# Varying an antibody against a DNA polymerase beta domain-containing protein

The target was a region of a DNA polymerase beta domain-containing protein from Eubacteriales.

Target sequence: MTKHIYTIDEIRNIVSEVAKQYGVERVTLFGSYARGEARPGSDIDLRIDKGRIRGLFQLSGFHIDLEEKFKTHVDVIVSDSLDEKFLKRISREEILLYEQ

Starting antibody Fv, numbered sequentially along each chain: VH: QVQLVESGGGVVRPGRSLRLSCAASGFTRRKPAMNWVRQAPGKGLEWVAYIRHDGGKKYYRDSVKGRFTISRDDSKNTLYLQMNSLRTEDTAVYYCARLDMASSSGERVGFAIVVWGLGTTVTVSS VL: DIVMTQSPLSLSVTPGEPASISCRSSQSFVDSDGDTSVDWYLQKPGHSPQLLIYLTSNRASGVPDRFSGSGSGTEYTLKISRVEAEDVGVYYCMQRGFSSDTFGQGTKLEIK

Structure prediction before any mutation:
């Protein structure tokens, strides 16, 4: 658990760097960070359109690299795996971080 | 350099259980995603299971789903495979395998199975 | 389910001559730019597998430049420009999926 609370700009900068390296198409932030309710140790919740990521190994690498750059847990979910109920729930709060 | 050593293999009858362990040694700066890959005698490689670096996702080949459980204990740098309801077709050498960045000076970032263990033999026979 | 089919299953090569191993998938990989997730492994006799090529065409660290990979869609190829005695073993292609992975059945390379 870290004592640091990231700003949206800090999250965007780190996410954009890694997303570019992996060829991710789009990344949005949701959850407590997107709502301005983050506390020390809060997860960074990301939804991605995978772009050039193919398969589990590349997705794992993307996730691991993000967690190494952040000192907190990062949750990475792929848009294709989500149902409409979940997408509707987070749509009000999402912040665009990166788009190719 | 990371080394992986499997243990827990043996000879058992069908329907029994075994628990495989994989001990990691050497320096590592990141928690890896881990795999089990098996090889039946005289046959090719067959992926068995995957566990994400944080343990939050697990995937299994269909033929072992419901019978095998992959798990990890990062405090001990150890990966496990609990194998229940063993069948003769599960007879194989089982490799522990670490997902890592494949070292390249190219511009393409990529992860692959880079580090392989020595293997442990499981024999399921009547 | 994706099936990876290697050809040939066995290959005898005179030292110094080239070798080529193909791998076909039963389904096309959906990467629109042709960069896909086929990896190649070598298992030398009595040893664990070792990575040779990742993401179709990238050599892993320490792999000699006589090894190269190419392909797209359903067809992938591993080439060895000049086979050496140390190249003896079984070669496997592997396709990556999001919830499963599939190895080809293997190609045994021997020296004549």

All structures and shifts in binding described here were computed predictions, and none was checked by measurement.

## Candidate 1: L:V30A

L:V30A shortened a valine in CDR-L1 that had no lasting contact with the target. (H: and L: mark the antibody's heavy and light chains; unprefixed residues are the target's.) The change was predicted to be neutral, and the starting design remained the baseline. Alanine did not engage the target either, which probably explained the indifference.

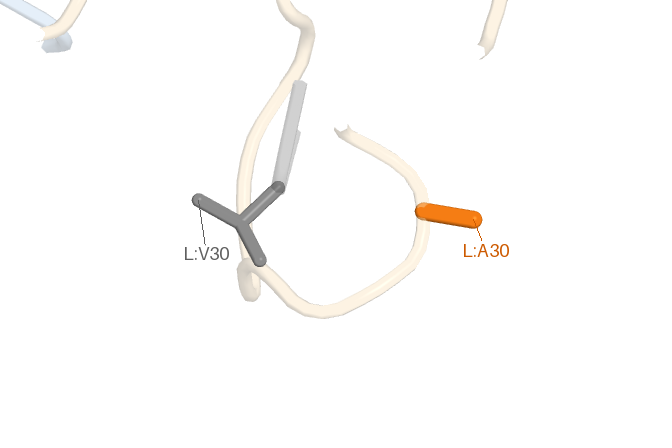
L:V30A with the old binder laid onto the new pose, the old side chain gray and the new one orange; target residues, blue elsewhere, are too distant to appear. In every panel, a dashed line is a polar contact in that particular model; some don't hold up in repeat predictions, and the text doesn't count them.

## Candidate 2: H:A33D + H:Y50H

H:A33 in CDR-H1 had only grazed S60 and I64, while H:Y50 in CDR-H2 lay against L56 and hydrogen-bonded to S60. Replacing them with aspartate and histidine was predicted to be harmless but no improvement, so the baseline stood.

H:H50 rested on L56 and F57, and the hydrogen bond to S60 now came from H:D33. One polar partner for the serine may simply have stood in for another.

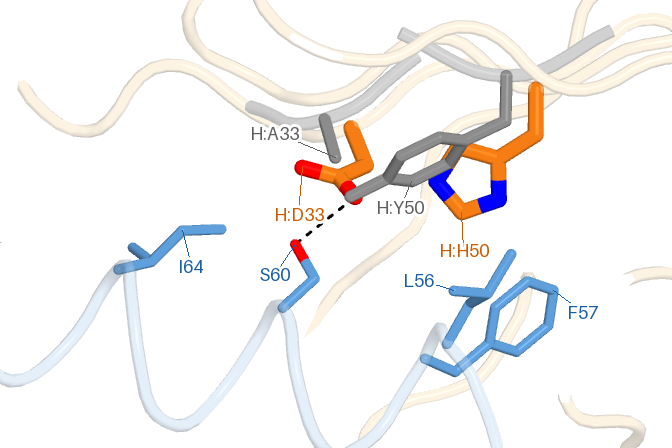
H:A33D + H:Y50H beside target residues L56, F57, S60 and I64.

## Candidate 3: H:R108W + L:V30D

Tryptophan replaced H:R108 in CDR-H3, whose positive charge had sat near that of R52, and aspartate replaced the unengaged L:V30. The pair came out neutral in the prediction and was not kept.

H:W108 spread across Q21, Y22, G23 and R52. Nearby, the H:V109 backbone gained hydrogen bonds to Q21 and Q58, and H:F111 reached Y22, while L:D30 stayed clear of the target. The contacts did not explain why this richer interface brought no gain.

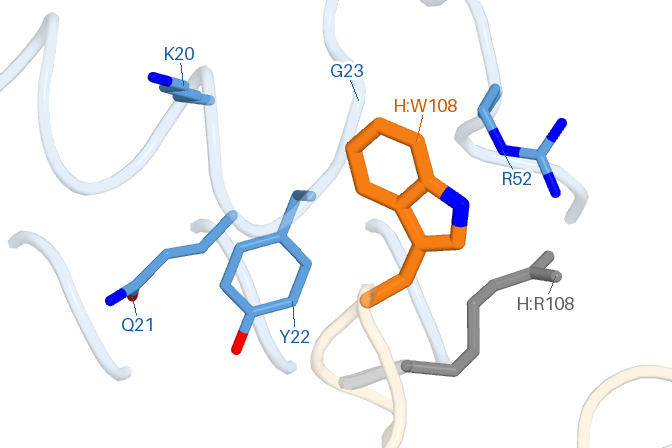
H:R108W with target residues K20, Q21, Y22, G23 and R52.

## Candidate 4: H:A33Y + L:D101M

This candidate put tyrosine at H:A33, which had brushed S60 and I64, and methionine at L:D101, a CDR-L3 residue that leaned on F57. It was computed to be strongly unfavorable and was dropped.

The complex could not be modelled reliably, leaving the new contacts unknown. Both replacements were larger, so crowding was plausible, though neither could be singled out.

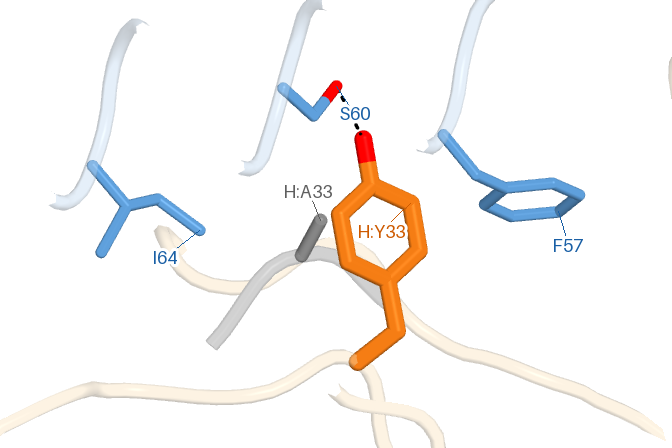
H:A33Y with target residues F57, S60 and I64.

## Candidate 5: H:N35F

H:N35 in CDR-H1, lightly in contact with F57, became phenylalanine. The change was predicted to be harmful, and the asparagine stayed.

No dependable binding arrangement emerged. Aromatic rings often pair well, but F57 was already surrounded by antibody side chains, and there may have been no room for another ring.

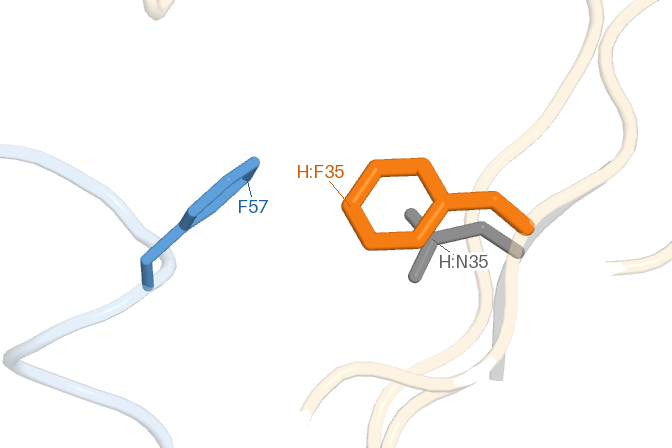
H:N35F next to the target's F57.

## Candidate 6: H:F111K

In CDR-H3, lysine replaced H:F111, whose ring had rested on the target helix at G61. The prediction was severely deleterious, leaving the baseline in place.

The antibody could not be positioned with confidence. A helical glycine offers a flat surface with no side chain to balance a charge, so burying lysine there was probably costly.

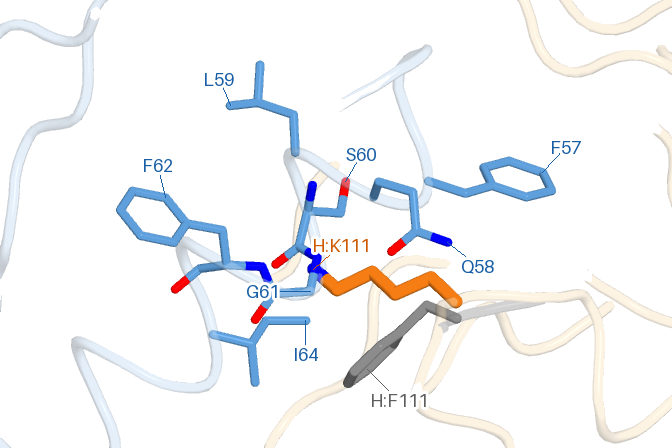
H:F111K laid onto the earlier design's pose, with target residues including F57, Q58, G61 and I64.

## Candidate 7: H:F111V + H:I113L

Here H:F111, over G61, became valine, and H:I113, which touched F57, became leucine. Together they were predicted to be beneficial, and this candidate became the baseline.

H:V111 packed against F57 and hydrogen-bonded to Q58 through its backbone, while H:L113 maintained contact with F57. The H:V109 backbone also bonded to Q58. A smaller nonpolar side chain may have let CDR-H3 settle closer to the helix, although the two changes were never tested separately.

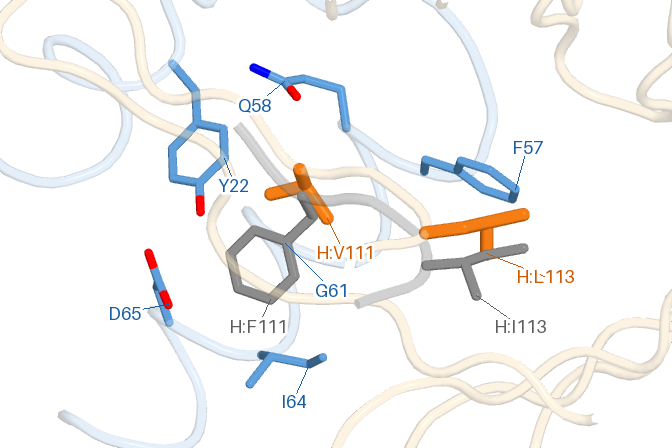
H:F111V + H:I113L among target residues including Y22, F57, Q58 and G61.

## Candidate 8: L:F98E

L:F98 in CDR-L3 had nestled against K50, G55 and L59. Turning it into glutamate was computed to be unfavorable, so the phenylalanine was retained.

L:E98 only skimmed K50 and L56, forming no salt bridge with the lysine. The ring had probably been useful for covering nonpolar surface, a job that suits a carboxylate poorly.

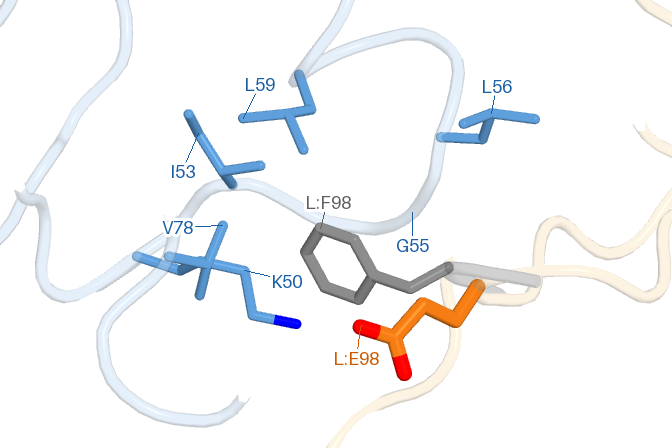
L:F98E with target residues including K50, G55, L56 and L59.

## Candidate 9: H:V111T

Threonine replaced H:V111, which contacted F57 with its side chain and Q58 with its backbone. This exchange of a methyl for a hydroxyl was predicted to be deleterious, and valine remained.

H:T111 kept the Q58 bond and touched G61, but it hydrogen-bonded to the F57 backbone in place of packing against that residue. With the shape nearly unchanged, the likely problem was polarity: the new bond may not have repaid the cost of stripping water from the hydroxyl.

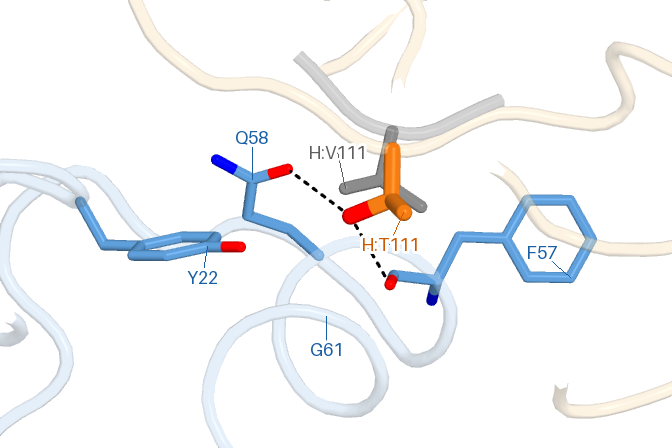
H:V111T amid target residues Y22, F57, Q58 and G61.

## Candidate 10: H:V109H + L:D101Y

H:V109 had lain against Q21 and Y22, with backbone hydrogen bonds to Q21 and Q58, and L:D101 had bordered F57. Substituting histidine and tyrosine was predicted to be very harmful, and neither was carried forward.

The modelled complex was too uncertain to read. As in candidate 4, a bulkier residue at L:101 might have crowded F57, but the histidine could equally have disturbed CDR-H3.

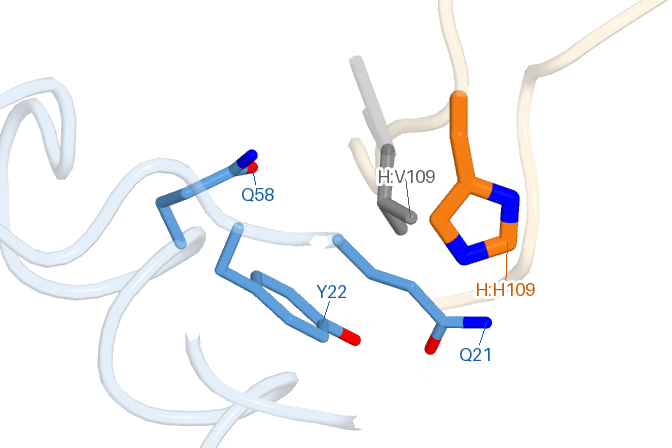
H:V109H laid onto the earlier design's pose, near target residues Q21, Y22 and Q58.

## Candidate 11: H:R30H

H:R30 in CDR-H1 had formed salt bridges with D65 and E68 while lying along I64 and E68. Histidine in its place was computed to be unfavorable, and the baseline kept arginine.

H:H30 preserved the packing and hydrogen-bonded to E68, but the salt bridges vanished, as did contact between H:R108 and R52. Shorter and mostly uncharged, histidine was probably a poorer match for this acidic face of the helix.

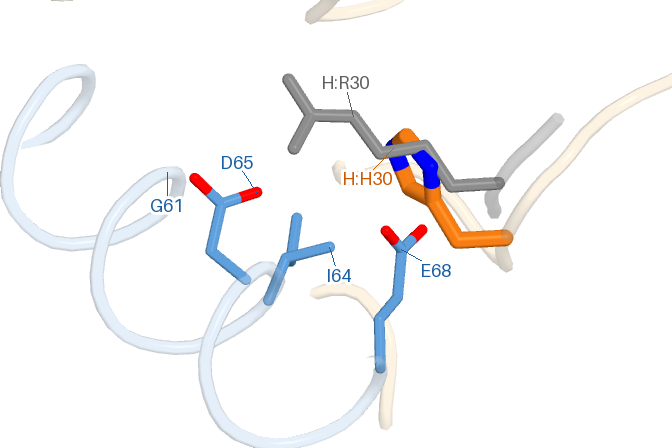
H:R30H facing target residues G61, I64, D65 and E68.

## Candidate 12: H:H53N + H:L99G

Asparagine replaced H:H53 in CDR-H2, which had covered H63 and I64 and hydrogen-bonded to E67. Glycine replaced H:L99, a CDR-H3 neighbor of F57. The combination was predicted to be highly deleterious and was set aside.

There was no trustworthy structure to inspect. Both changes removed interface bulk, and glycine may also have loosened its loop, but their shares of the loss were unknown.

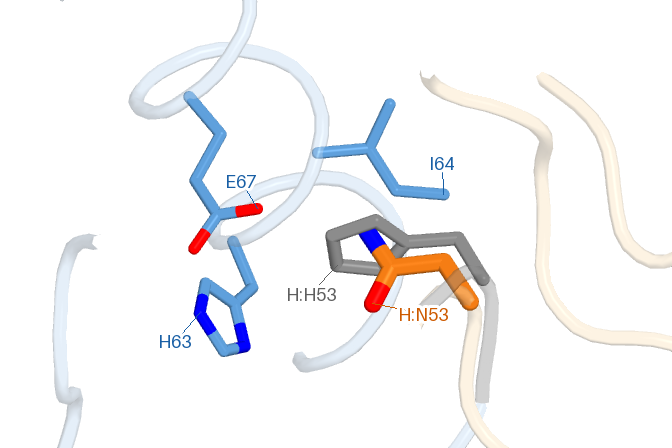
H:H53N laid onto the earlier design's pose, with target residues H63, I64 and E67.

## Candidate 13: H:D54N + L:S37T

H:D54N removed a negative charge that had sat close to E67, and L:S37T added a methyl group to a CDR-L1 serine touching R54. The computed effect was sharply unfavorable, so the baseline held.

No clear binding geometry was obtained, and the earlier contacts did not account for so large a loss. Either residue might have been supporting the shape of its loop.

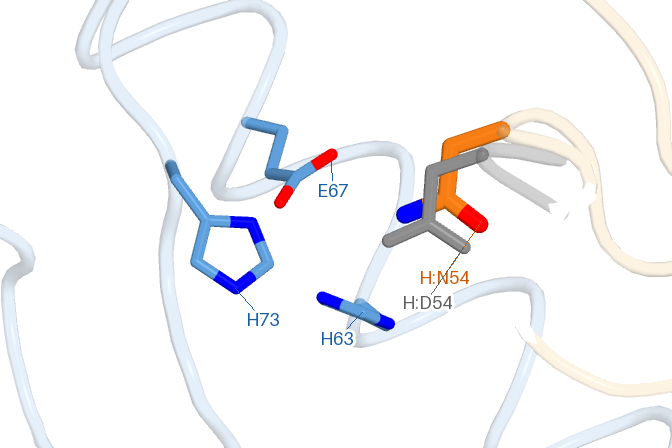
H:D54N with target residues H63, E67 and H73.

## Candidate 14: L:L55R

L:L55 in CDR-L2, which had pressed against Q58, became arginine. This was predicted to be very harmful, and leucine was kept.

The antibody's placement became uncertain. With R52 and R54 in the vicinity, a long, positively charged side chain may have introduced repulsion while giving up leucine's compact fit.

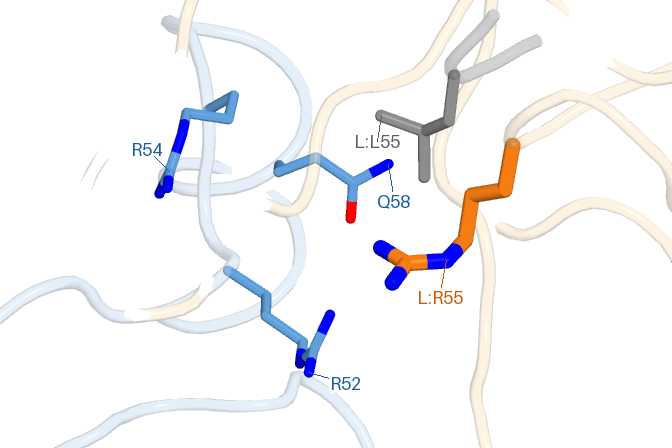
L:L55R with target residues R52, R54 and Q58.

## Candidate 15: H:R108L + L:D101A

Leucine replaced H:R108, which in this baseline lay against R52, and alanine replaced L:D101 beside F57. The pair was computed to be strongly favorable, and both changes entered the baseline.

H:L108 contacted Q21, Y22, G23 and R52, H:E107 formed a salt bridge with R52, and H:V111 reached Y22. L:A101 only brushed F57, and H:N35 lost its packing there.

Removing a positive charge beside R52 could have helped, as could removing a carboxylate from the nonpolar surroundings of F57. Tryptophan at H:108 had made similar contacts in candidate 3 without a predicted gain, which hinted at a role for the alanine, but neither change was isolated.

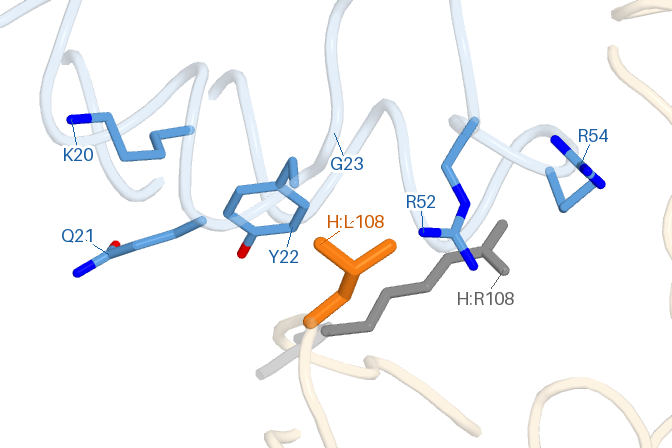
H:R108L with target residues including Q21, Y22, G23 and R52.

## Candidate 16: L:R96E

L:R96E reversed the charge of a CDR-L3 residue that had rested on F57. The change was predicted to be helpful and was adopted into the baseline.

L:E96 sat against G55 and F57 and hydrogen-bonded to the backbone of L56, F57 and Q58. These residues begin a helix, where free backbone NH groups and a partial positive charge tend to welcome a carboxylate, so the glutamate probably acted as a helix cap.

Elsewhere, H:V111 gained packing with Q58 and L:F98 with R54. The H:E107 salt bridge was lost, along with the contacts of H:L108 to Y22 and G23, suggesting that these were dispensable.

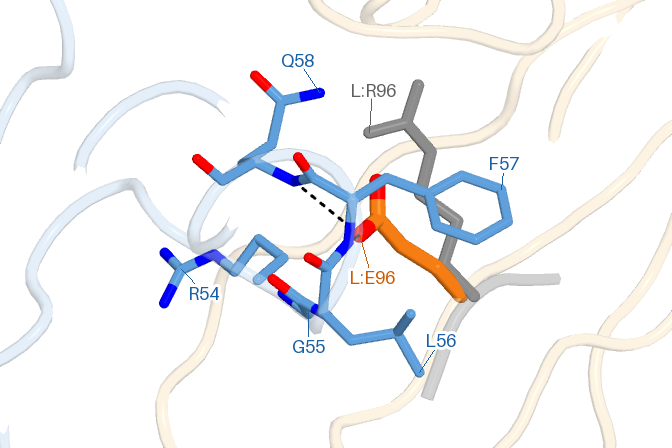
L:R96E beside target residues R54, G55, L56, F57 and Q58.

## Candidate 17: H:R30K + L:D33L

Lysine replaced H:R30, the salt-bridge partner of D65 and E68, and leucine replaced L:D33, which had paired with R54 from CDR-L1. The predicted result was neutral, and the baseline was unchanged.

H:K30 reproduced the arginine's salt bridges and its packing along I64 and E68, consistent with charge being what mattered there. L:L33 had no stable target contact. The R54 salt bridge may have contributed little, unless the two changes offset each other.

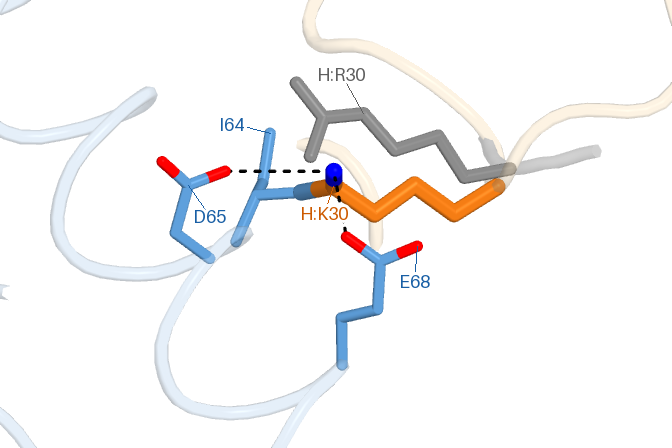
H:R30K facing target residues I64, D65 and E68.

## The best design and what the predictions favored

Candidate 16 was the best design overall, with predicted binding far more favorable than the starting antibody's. It carried H:R108L + H:F111V + H:I113L + L:R96E + L:D101A.

Final sequence: VH: QVQLVESGGGVVRPGRSLRLSCAASGFTRRKPAMNWVRQAPGKGLEWVAYIRHDGGKKYYRDSVKGRFTISRDDSKNTLYLQMNSLRTEDTAVYYCARLDMASSSGELVGVALVVWGLGTTVTVSS VL: DIVMTQSPLSLSVTPGEPASISCRSSQSFVDSDGDTSVDWYLQKPGHSPQLLIYLTSNRASGVPDRFSGSGSGTEYTLKISRVEAEDVGVYYCMQEGFSSATFGQGTKLEIK

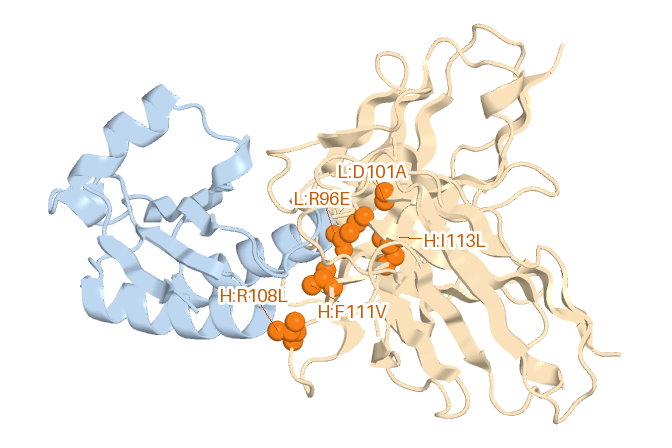
The whole final complex, with the target pale blue, the binder pale orange and side chains that differ from the start as orange spheres.

The modelled interface centered on the target helix from L56 to E68. The predictions favored a largely nonpolar enclosure for F57, built from H:L99, H:V111, H:L113 and L:M94, with H:N35 and a small residue at L:101 alongside. At H:111, the compact, nonpolar valine fared best.

At the start of the helix, they favored glutamate at L:96 to accept backbone hydrogen bonds, with phenylalanine at L:98 and leucine at L:55 providing packing. At the acidic far end, they favored a positive side chain at H:30 for D65 and E68. The best design also kept H:Y50 bonded to S60, H:H53 to E67 and the H:V109 backbone to Q21, and placed an uncharged leucine at H:108 beside R52.

The predictions argued against extra bulk around F57, polar or charged residues at H:111, arginine at L:55 and glutamate at L:98. Even the conservative pair H:D54N + L:S37T was one to avoid. Overall, they favored a snug, uncrowded pocket for F57 and complementary charges at both ends of its helix.